Client: How does a small helical binder grip a surface of beta strands and loops, where aliphatic side chains and prolines lie among hydroxyl groups, acids and exposed backbone? It has to cover the greasy parts without stranding the polar ones. My target is a DUF4843 domain-containing protein from Chryseolinea, and the minibinder has 76 residues.

The target: MKRTLTYLAVTLLSAMIISACKKDDDETYNCPISLSTKAPADGLVVYSVTLESGAGVANLITYQGTSGKVTLNNPDLPFHVTIDVKTDDIISIATNVTAMHGKIAVGYAFSDPGGVVPEVDTQYCEN

The starting binder: QNLEEELEKKIKELIEKIKNPKTRKVAQMLYDEVQKDPKARKIFSETFREFLENSGDEDVVYEAYIKVVRAMKEAQ

The two are predicted to dock like this:
């Protein structure tokens, strides 16, 4: 075994240690995200919580359903749900999500049948 | 133009094959909206190609809806 092989092994081990230390310090990032609006017309809303890259989880999702708020504990991602809404109905999604070296998108998208009054909002949780 | 017509025909066929009725409703509404707006039609065609490539994954339909609604909002 030459010194070159020993140097390579030590270098690789040092790189793994540095990466592990960095991950321990910033491994997770928790975001409370709440979005709301009023339906500008009769139409269809899609609520969405998706993992766009890396890793992450949803700890809690609360959305406005047809019969009131619906709360989901630790739902799987991706999460989508479709709700028929009428003019002035509440469109609301509130989440607690945790990024684990990843990017989580939380949002809603509304359209009426004519596409005249689209409404959309998205917020991200990322580390 | 002829490529766009062929893609639209294929999309209609795939929408009819979607088994989940809520997912099919989203795809139908999205398809109807994009017929009225050339910018939305372009975005839909590009995004729905990804749906075709992923063997009809329903999550892609919802993601396409969000993207098209965003594009329609931004065009206003």
């Amino acid at each position: 075994m030459k010194r070159t092989l020993t140097y390579l092994a030590v270098t690789l081990l040092s790189a793994m240690i540095i990466s592990a230390c960095k991950k321990d310090d910033d491994e997770t990032y928790n975001c409370p995200i709440s979005l709301s609006t009023k339906a500008p017309a009769d139409g269809l809303v899609v609520y969405s919580v998706t993992l766009e890259s890396g890793a992450g989880v949803a700890n809690l999702i609360t959305y406005q359903g047809t019969s009131g708020k619906v709360t989901l504990n630790n739902p799987d991602l991706p999460f989508h749900v479709t709700i028929d809404v009428k003019t002035d109905d509440i469109i609301s999604i509130a989440t607690n999500v945790t990024a684990m070296h990843g990017k989580i998108a939380v949002g809603y998208a509304f359209s009426d049948p004519g596409g005249v009054v689209p409404e959309v909002d998205t917020q991200y949780c990322e580390n | 133009q002829n490529l766009e017509e062929e893609l639209e025909k294929k999309i209609k066929e795939l929408i009819e094959k979607i088994k989940n009725p809520k997912t099919r409703k989203v795809a139908q509404m999205l398809y109807d909206e994009v017929q009225k707006d050339p910018k939305a039609r372009k975005i839909f065609s590009e995004t729905f190609r990804e749906f075709l490539e992923n063997s009809g994954d329903e999550d892609v339909v919802y993601e396409a809806y969000i993207k098209v609604v965003r594009a329609m909002k931004e065009a206003q």

Consultant: Every structure and binding change here is computed rather than measured, reflecting how a predictive model judges each variant's interface. Each step makes substitutions in the best binder so far, which I call the template.

Client: Suppose I say Ile66Leu/Met72Ala would impair recognition of the target. True?

Consultant: True, predicted recognition is greatly impaired. In the template's fourth helix, Ile66 rests on target Ala109 and Met72 on target Pro118, whereas the variant has no reliable placement. Leucine branches differently and alanine has little reach, so either could spoil the fit.

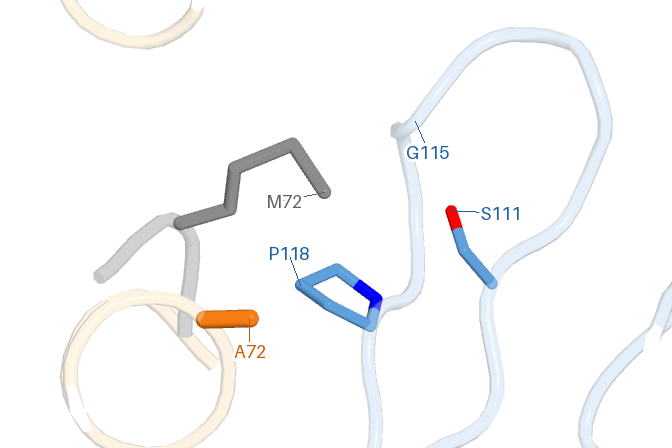
Met72Ala overlaid on the template's pose, with the old side chain gray, the new one orange, and target Ser111, Gly115 and Pro118 blue. The close-ups each come from a single predicted structure, whose polar contacts are dashed; some don't hold up in repeat predictions, and the text doesn't count them.

Client: I'm curious whether Tyr62Met leaves the target bound more firmly than the template does.

Consultant: No, less firmly, by prediction. Binder Tyr62 lies against target Val46 and His80, and with methionine the docking becomes uncertain. A flexible chain is probably a poor replacement for a broad ring across these strand residues.

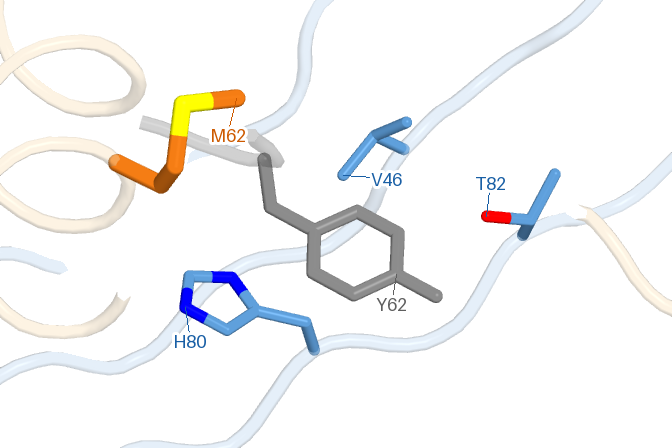
Tyr62Met overlaid on the template's pose, beside target Val46, His80 and Thr82.

Client: For binding, is Arg70Lys an upgrade or a downgrade?

Consultant: Neither; a predicted sideways move, so the template stays. Like arginine, lysine leans on target Val120 and hydrogen-bonds to target Thr122. Both offer a long carbon stem with a polar tip.

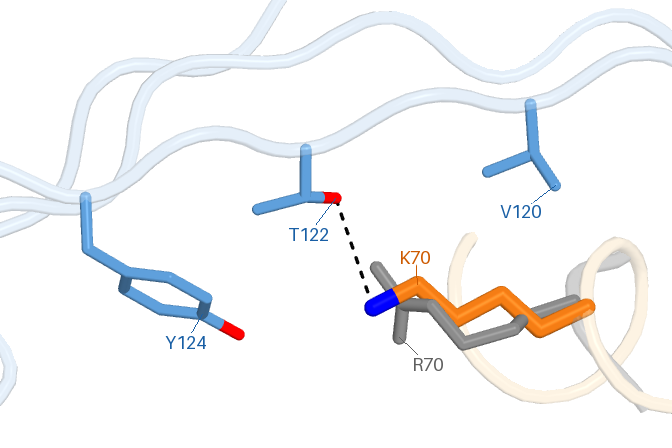
Arg70Lys with target Val120, Thr122 and Tyr124.

Client: Is Met29Phe expected to enhance or reduce affinity?

Consultant: Expected to enhance it, and Phe29 enters the template. Met29, in the binder's second helix, touches target Leu44, Ser111 and Pro113. Phenylalanine keeps those and adds target Asp112, while binder Met72 gains contact with target Gly115. The rigid ring plausibly covers this junction of strand and loop more fully.

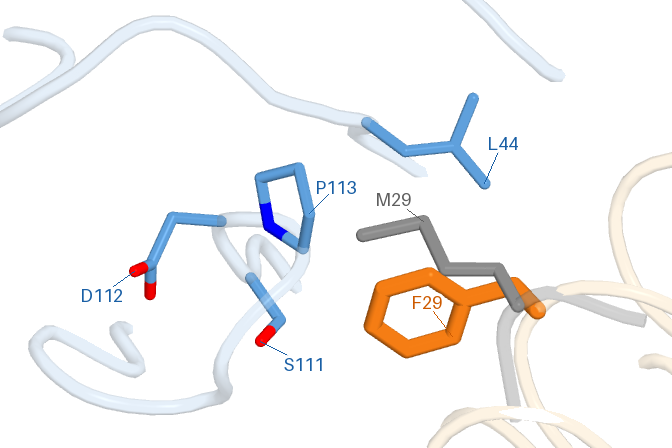
Met29Phe with target Leu44, Ser111, Asp112 and Pro113.

Client: Phe29Lys/Tyr62Thr would impair recognition. True?

Consultant: True, and severely, in the model. One ring leaves target Leu44 and the stretch from Ser111 to Pro113, the other leaves target Val46 and His80, and no convincing complex emerges. A charged chain and a short polar one seem ill suited to these patches, though I can't divide the blame.

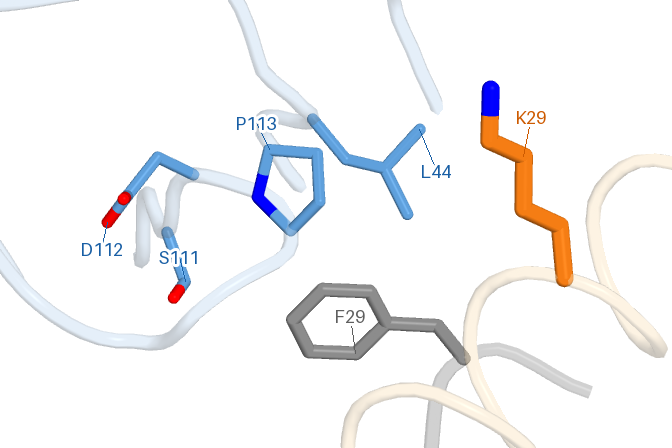
Phe29Lys overlaid on the template's pose, near target Leu44, Ser111, Asp112 and Pro113.

Client: Does Tyr62Lys/Lys73Arg hold the target more firmly than the template?

Consultant: No, far less firmly as modelled, with no dependable pose. The template's Lys73 lies along target Pro118 and Val120 and forms a salt bridge with target Glu119. Arginine could preserve that chemistry, so I suspect the loss of binder Tyr62, whose replacement by methionine already hurts.

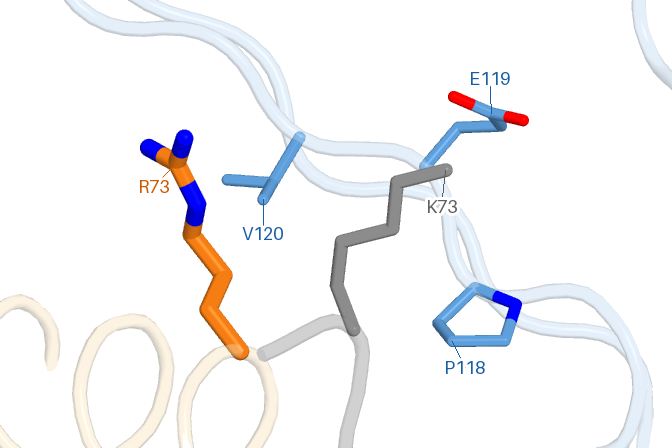
Lys73Arg overlaid on the template's pose, beside target Pro118, Glu119 and Val120.

Client: Is Met72Ser an upgrade or a downgrade?

Consultant: A predicted downgrade. Methionine spans target Gly115 and Pro118, while serine reaches only the proline. This loop appears to prefer a longer, nonpolar partner.

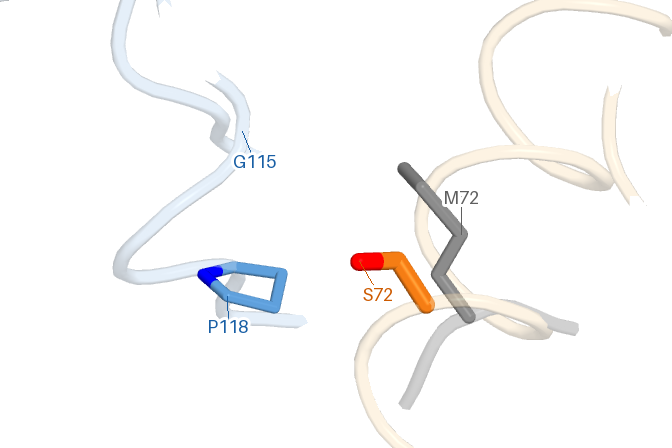
Met72Ser with target Gly115 and Pro118, the old binder overlaid on the new pose.

Client: Should I expect Val26Tyr to enhance affinity or reduce it?

Consultant: Expect a large reduction. Binder Val26 sits against target Thr82, and with tyrosine the model cannot settle on a binding arrangement. The ring may be too bulky for the space valine occupies.

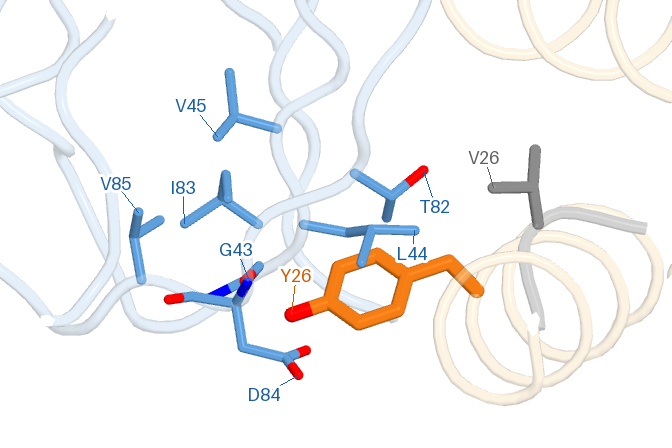
Val26Tyr overlaid on the template's pose, near target Leu44, Thr82 and Asp84.

Client: Is it true that Lys22Phe/Val69Ala would impair recognition?

Consultant: True, computed recognition falls sharply. Binder Lys22 only grazes target Thr82, but Val69 nestles among target Ala109, Phe110 and Pro118. The variant has no trustworthy pose. Trimming valine could leave a hollow in that nonpolar cluster, although the new phenylalanine may also contribute.

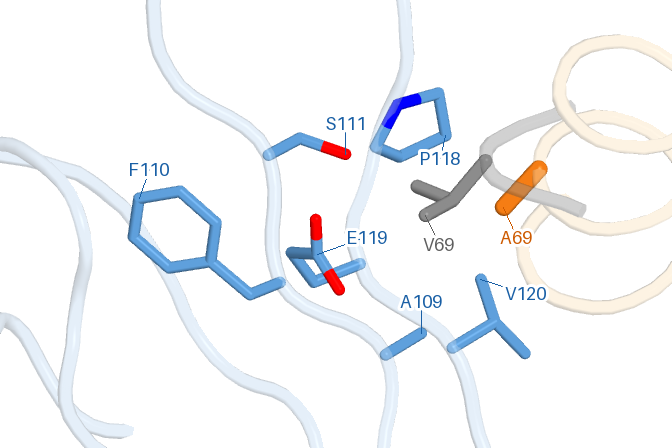
Val69Ala with target Ala109, Phe110, Pro118 and their neighbors.

Client: I wonder whether Lys25Asn/Met72Tyr binds the target more firmly.

Consultant: No, much less firmly, the prediction says. Binder Lys25 pairs with target Asp84, a salt bridge that neutral asparagine cannot make, and tyrosine puts a stiff ring where methionine meets target Gly115 and Pro118. Either could matter, and the variant's placement is too uncertain to tell.

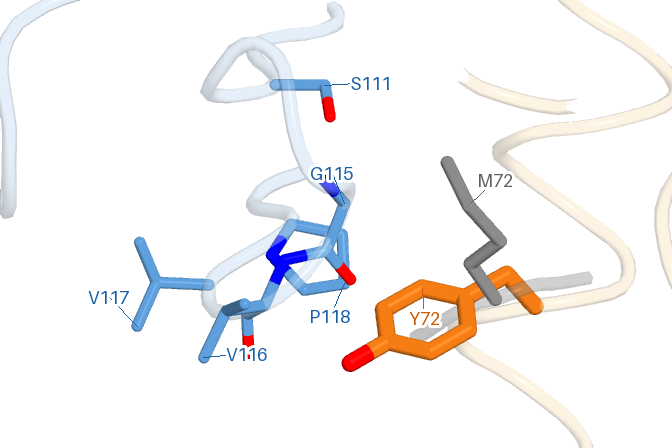
Met72Tyr overlaid on the template's pose, near target Gly115, Val116 and Pro118.

Client: Would Glu33Ser/Gln76Glu be an upgrade or a downgrade?

Consultant: A downgrade, as computed. In the template, Glu33 touches target Pro113, while Gln76 touches target Pro118 and hydrogen-bonds to the target's Val116 backbone. The variant docks differently, with Ser33 hydrogen-bonding to target Ser48 and His80, and Glu76 to target Thr82. Glutamate lacks glutamine's amide donor, which may loosen the original hold on the loop. New hydrogen bonds in another pose need not mean a better interface.

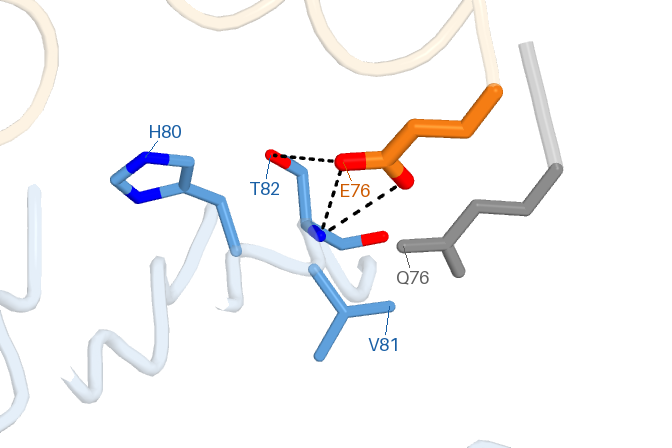
Gln76Glu with target His80, Val81 and Thr82, the old binder overlaid on the new pose.

Client: Is Lys22Glu/Asp37Asn expected to be affinity-enhancing or affinity-reducing?

Consultant: Expected to be enhancing, and both substitutions join the template. Where lysine skims target Thr82, Glu22 presses against it and hydrogen-bonds to its backbone, as a carboxylate acceptor can. Binder position 37 has no consistent contact before or after. The new bond is a tempting explanation, but neither substitution is seen alone.

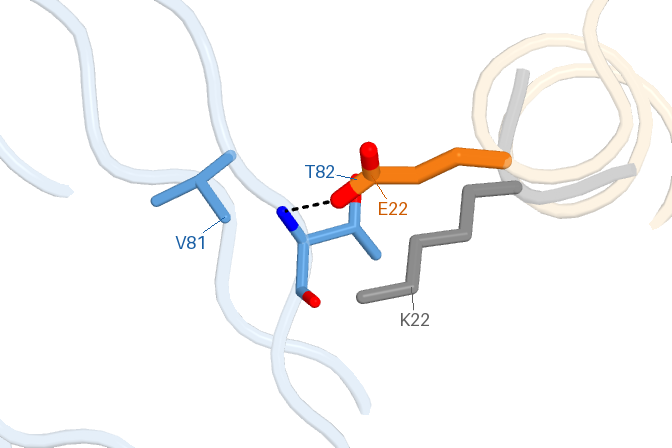
Lys22Glu with target Val81 and Thr82.

Client: Tyr62Gln/Tyr65Leu would impair recognition. True?

Consultant: True, the predicted loss is large, and no credible pose remains. Binder Tyr65 covers target Leu44, Val46 and Ala109 while hydrogen-bonding to the backbone of target Leu44 and Ser111. Leucine's side chain cannot supply those bonds. The Tyr62 ring goes too, so the separate cost of losing Tyr65 is unknown.

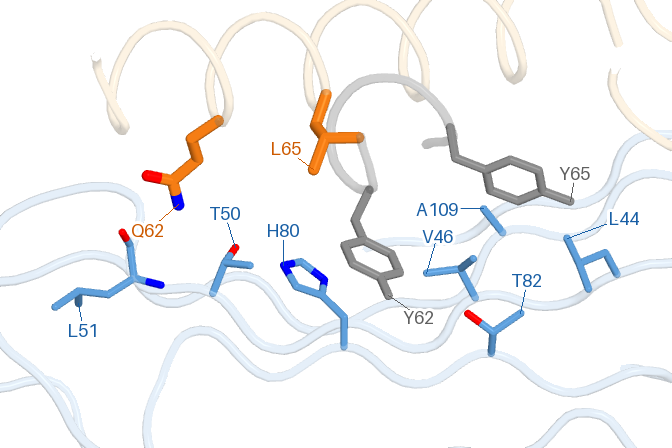
Tyr62Gln/Tyr65Leu overlaid on the template's pose, near target Leu44, Val46, His80 and Ala109.

Client: Does Tyr62Asp/Lys73Ile leave the target more firmly bound?

Consultant: No, far less firmly in the prediction, which finds no secure placement. Aspartate puts a small charged group where a ring covers target Val46 and His80, and isoleucine cannot pair with target Glu119. Both changes plausibly hurt.

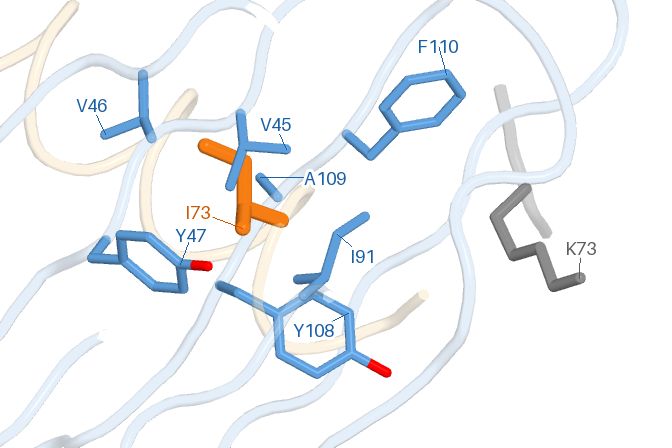
Lys73Ile overlaid on the template's pose, with target Val46, Tyr108, Ala109 and Phe110.

Client: Is the Val34Leu/Arg70Gln variant an upgrade or a downgrade?

Consultant: Neither; modelled binding is about level, and the template stands. Binder Val34 brushes target Ser111 and Asp112, and leucine settles against that serine. Gln70 keeps target Val120 but loses the hydrogen bond to target Thr122. Either both changes matter little or they offset each other.

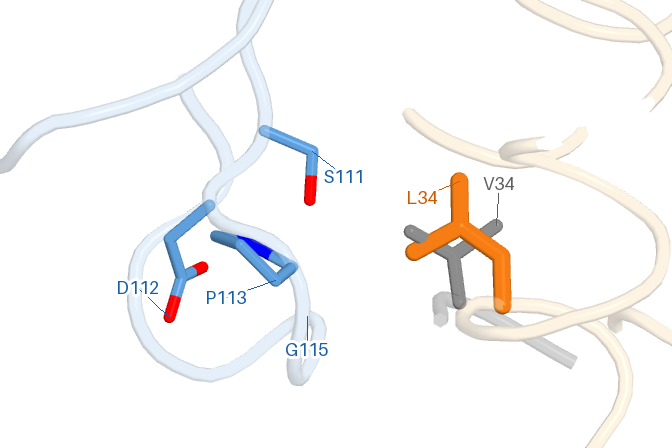
Val34Leu with target Ser111, Asp112, Pro113 and Gly115.

Client: Is Glu33Ile/Met72Leu expected to raise affinity or lower it?

Consultant: Expected to raise it, so this becomes the template. Binder Glu33 touches target Pro113 and shares a backbone hydrogen bond with target Gly114, whereas isoleucine only skims that loop. Leu72 keeps methionine's contacts with target Gly115 and Pro118, and binder Val26 gains target Val46. The contacts don't clearly explain the gain. Leucine may fit more snugly, or removing an acid near target Asp112 may help.

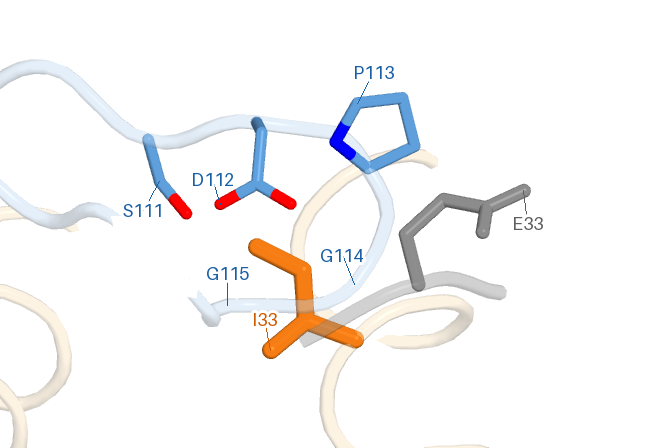
Glu33Ile with target Ser111 through Gly115.

Client: Val26Gln/Lys73Arg would impair recognition. True?

Consultant: Not true; predicted recognition stays steady, and the template is unchanged. Gln26 trades valine's packing against target Val46 and Thr82 for a hydrogen bond to that threonine. Arg73 keeps lysine's contacts, including the salt bridge to target Glu119. Binder Ile33 also meets target Pro113, and binder Glu63 hydrogen-bonds to target His80. Arginine's acceptability here supports suspecting position 62 in Tyr62Lys/Lys73Arg.

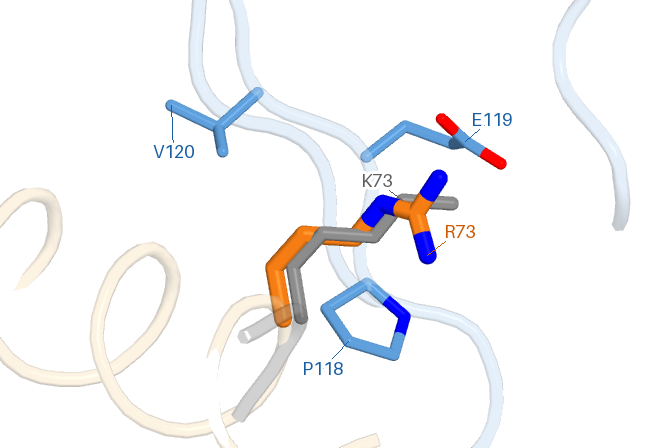
Lys73Arg with target Pro118, Glu119 and Val120.

Client: I'm curious whether Val26Tyr, on the present template, holds the target more firmly.

Consultant: No, less firmly, as predicted. This time tyrosine has a defined position, adding target Leu44 to valine's partners, Val46 and Thr82. Binder Ile33 gains target Pro113, and binder Asp59 hydrogen-bonds to target His80. These additions don't explain the decline, but tyrosine's poor showing on both templates suggests an awkward fit.

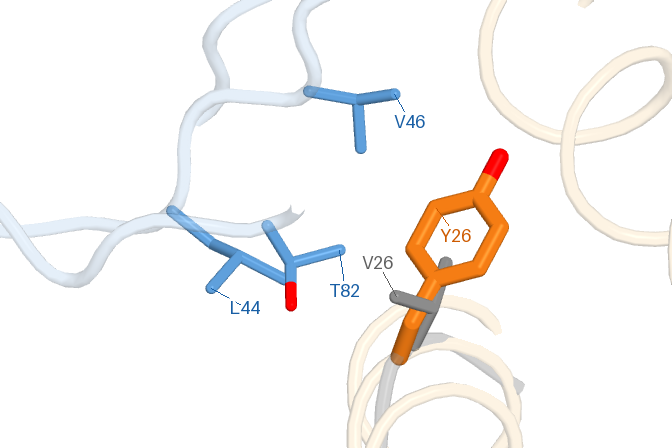
Val26Tyr with target Leu44, Val46 and Thr82.

Client: For binding, is Gln35Leu an upgrade or a downgrade?

Consultant: Neither; a sideways move in the model, so Gln35 stays. Neither side chain makes lasting contact with the target, which probably explains the indifference.

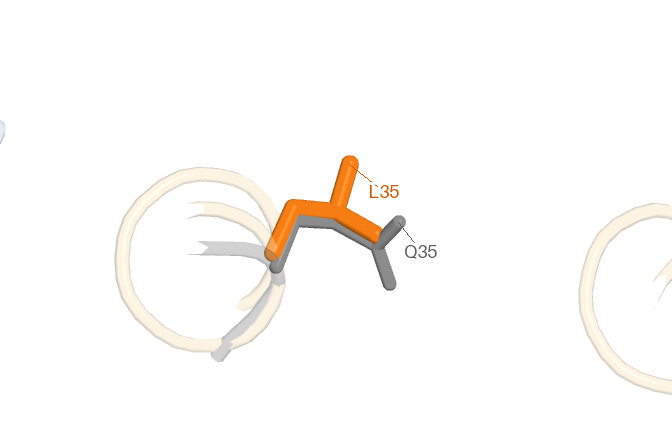
Gln35Leu, with no target residue close enough to draw.

Client: Which design is best overall?

Consultant: The one carrying Lys22Glu/Met29Phe/Glu33Ile/Asp37Asn/Met72Leu. It is predicted to bind far better than the start, with a confidently modelled interface. In that complex, binder Asn37 hydrogen-bonds to the backbone of target Gly115, while Glu22 is no longer among the steady contacts, so credit within that pair remains open.

Its sequence: QNLEEELEKKIKELIEKIKNPETRKVAQFLYDIVQKNPKARKIFSETFREFLENSGDEDVVYEAYIKVVRALKEAQ

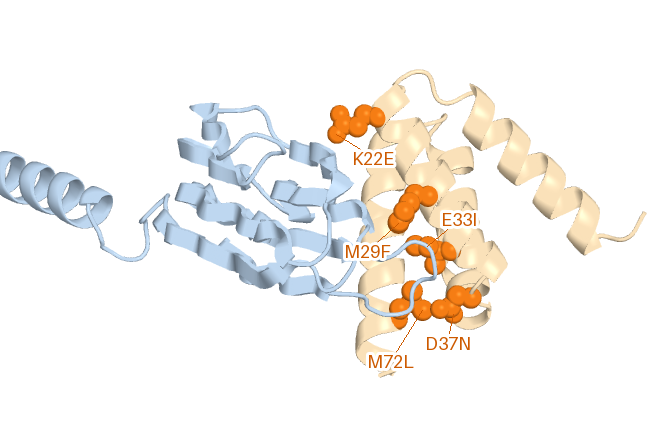
The final complex, with the target pale blue, the binder pale orange and side chains differing from the start as orange spheres.

Client: What does this target want from a binder, then?

Consultant: The predictions favor fitted nonpolar packing with polar partners around it. On the binder's second helix, that means aromatic Phe29 over target Leu44 and Pro113, compact Val26, and positive Lys25 facing target Asp84. On the fourth, they favor the Tyr62 ring over target Val46 and His80, and leucine or methionine at 72 against target Gly115 and Pro118. Binder Tyr65, with its bonds to target backbone, aliphatic Ile66 and Val69, and the terminal amide of Gln76 also look worth keeping, though they, like Lys25, change only in pairs.

Long side chains with polar tips suit binder positions 70 and 73, with a positive charge at 73 for target Glu119. The predictions argue against tyrosine at 26, serine at 72 and giving up the ring at 62. More tentatively, they disfavor a charge at 29 and shrinking Val69.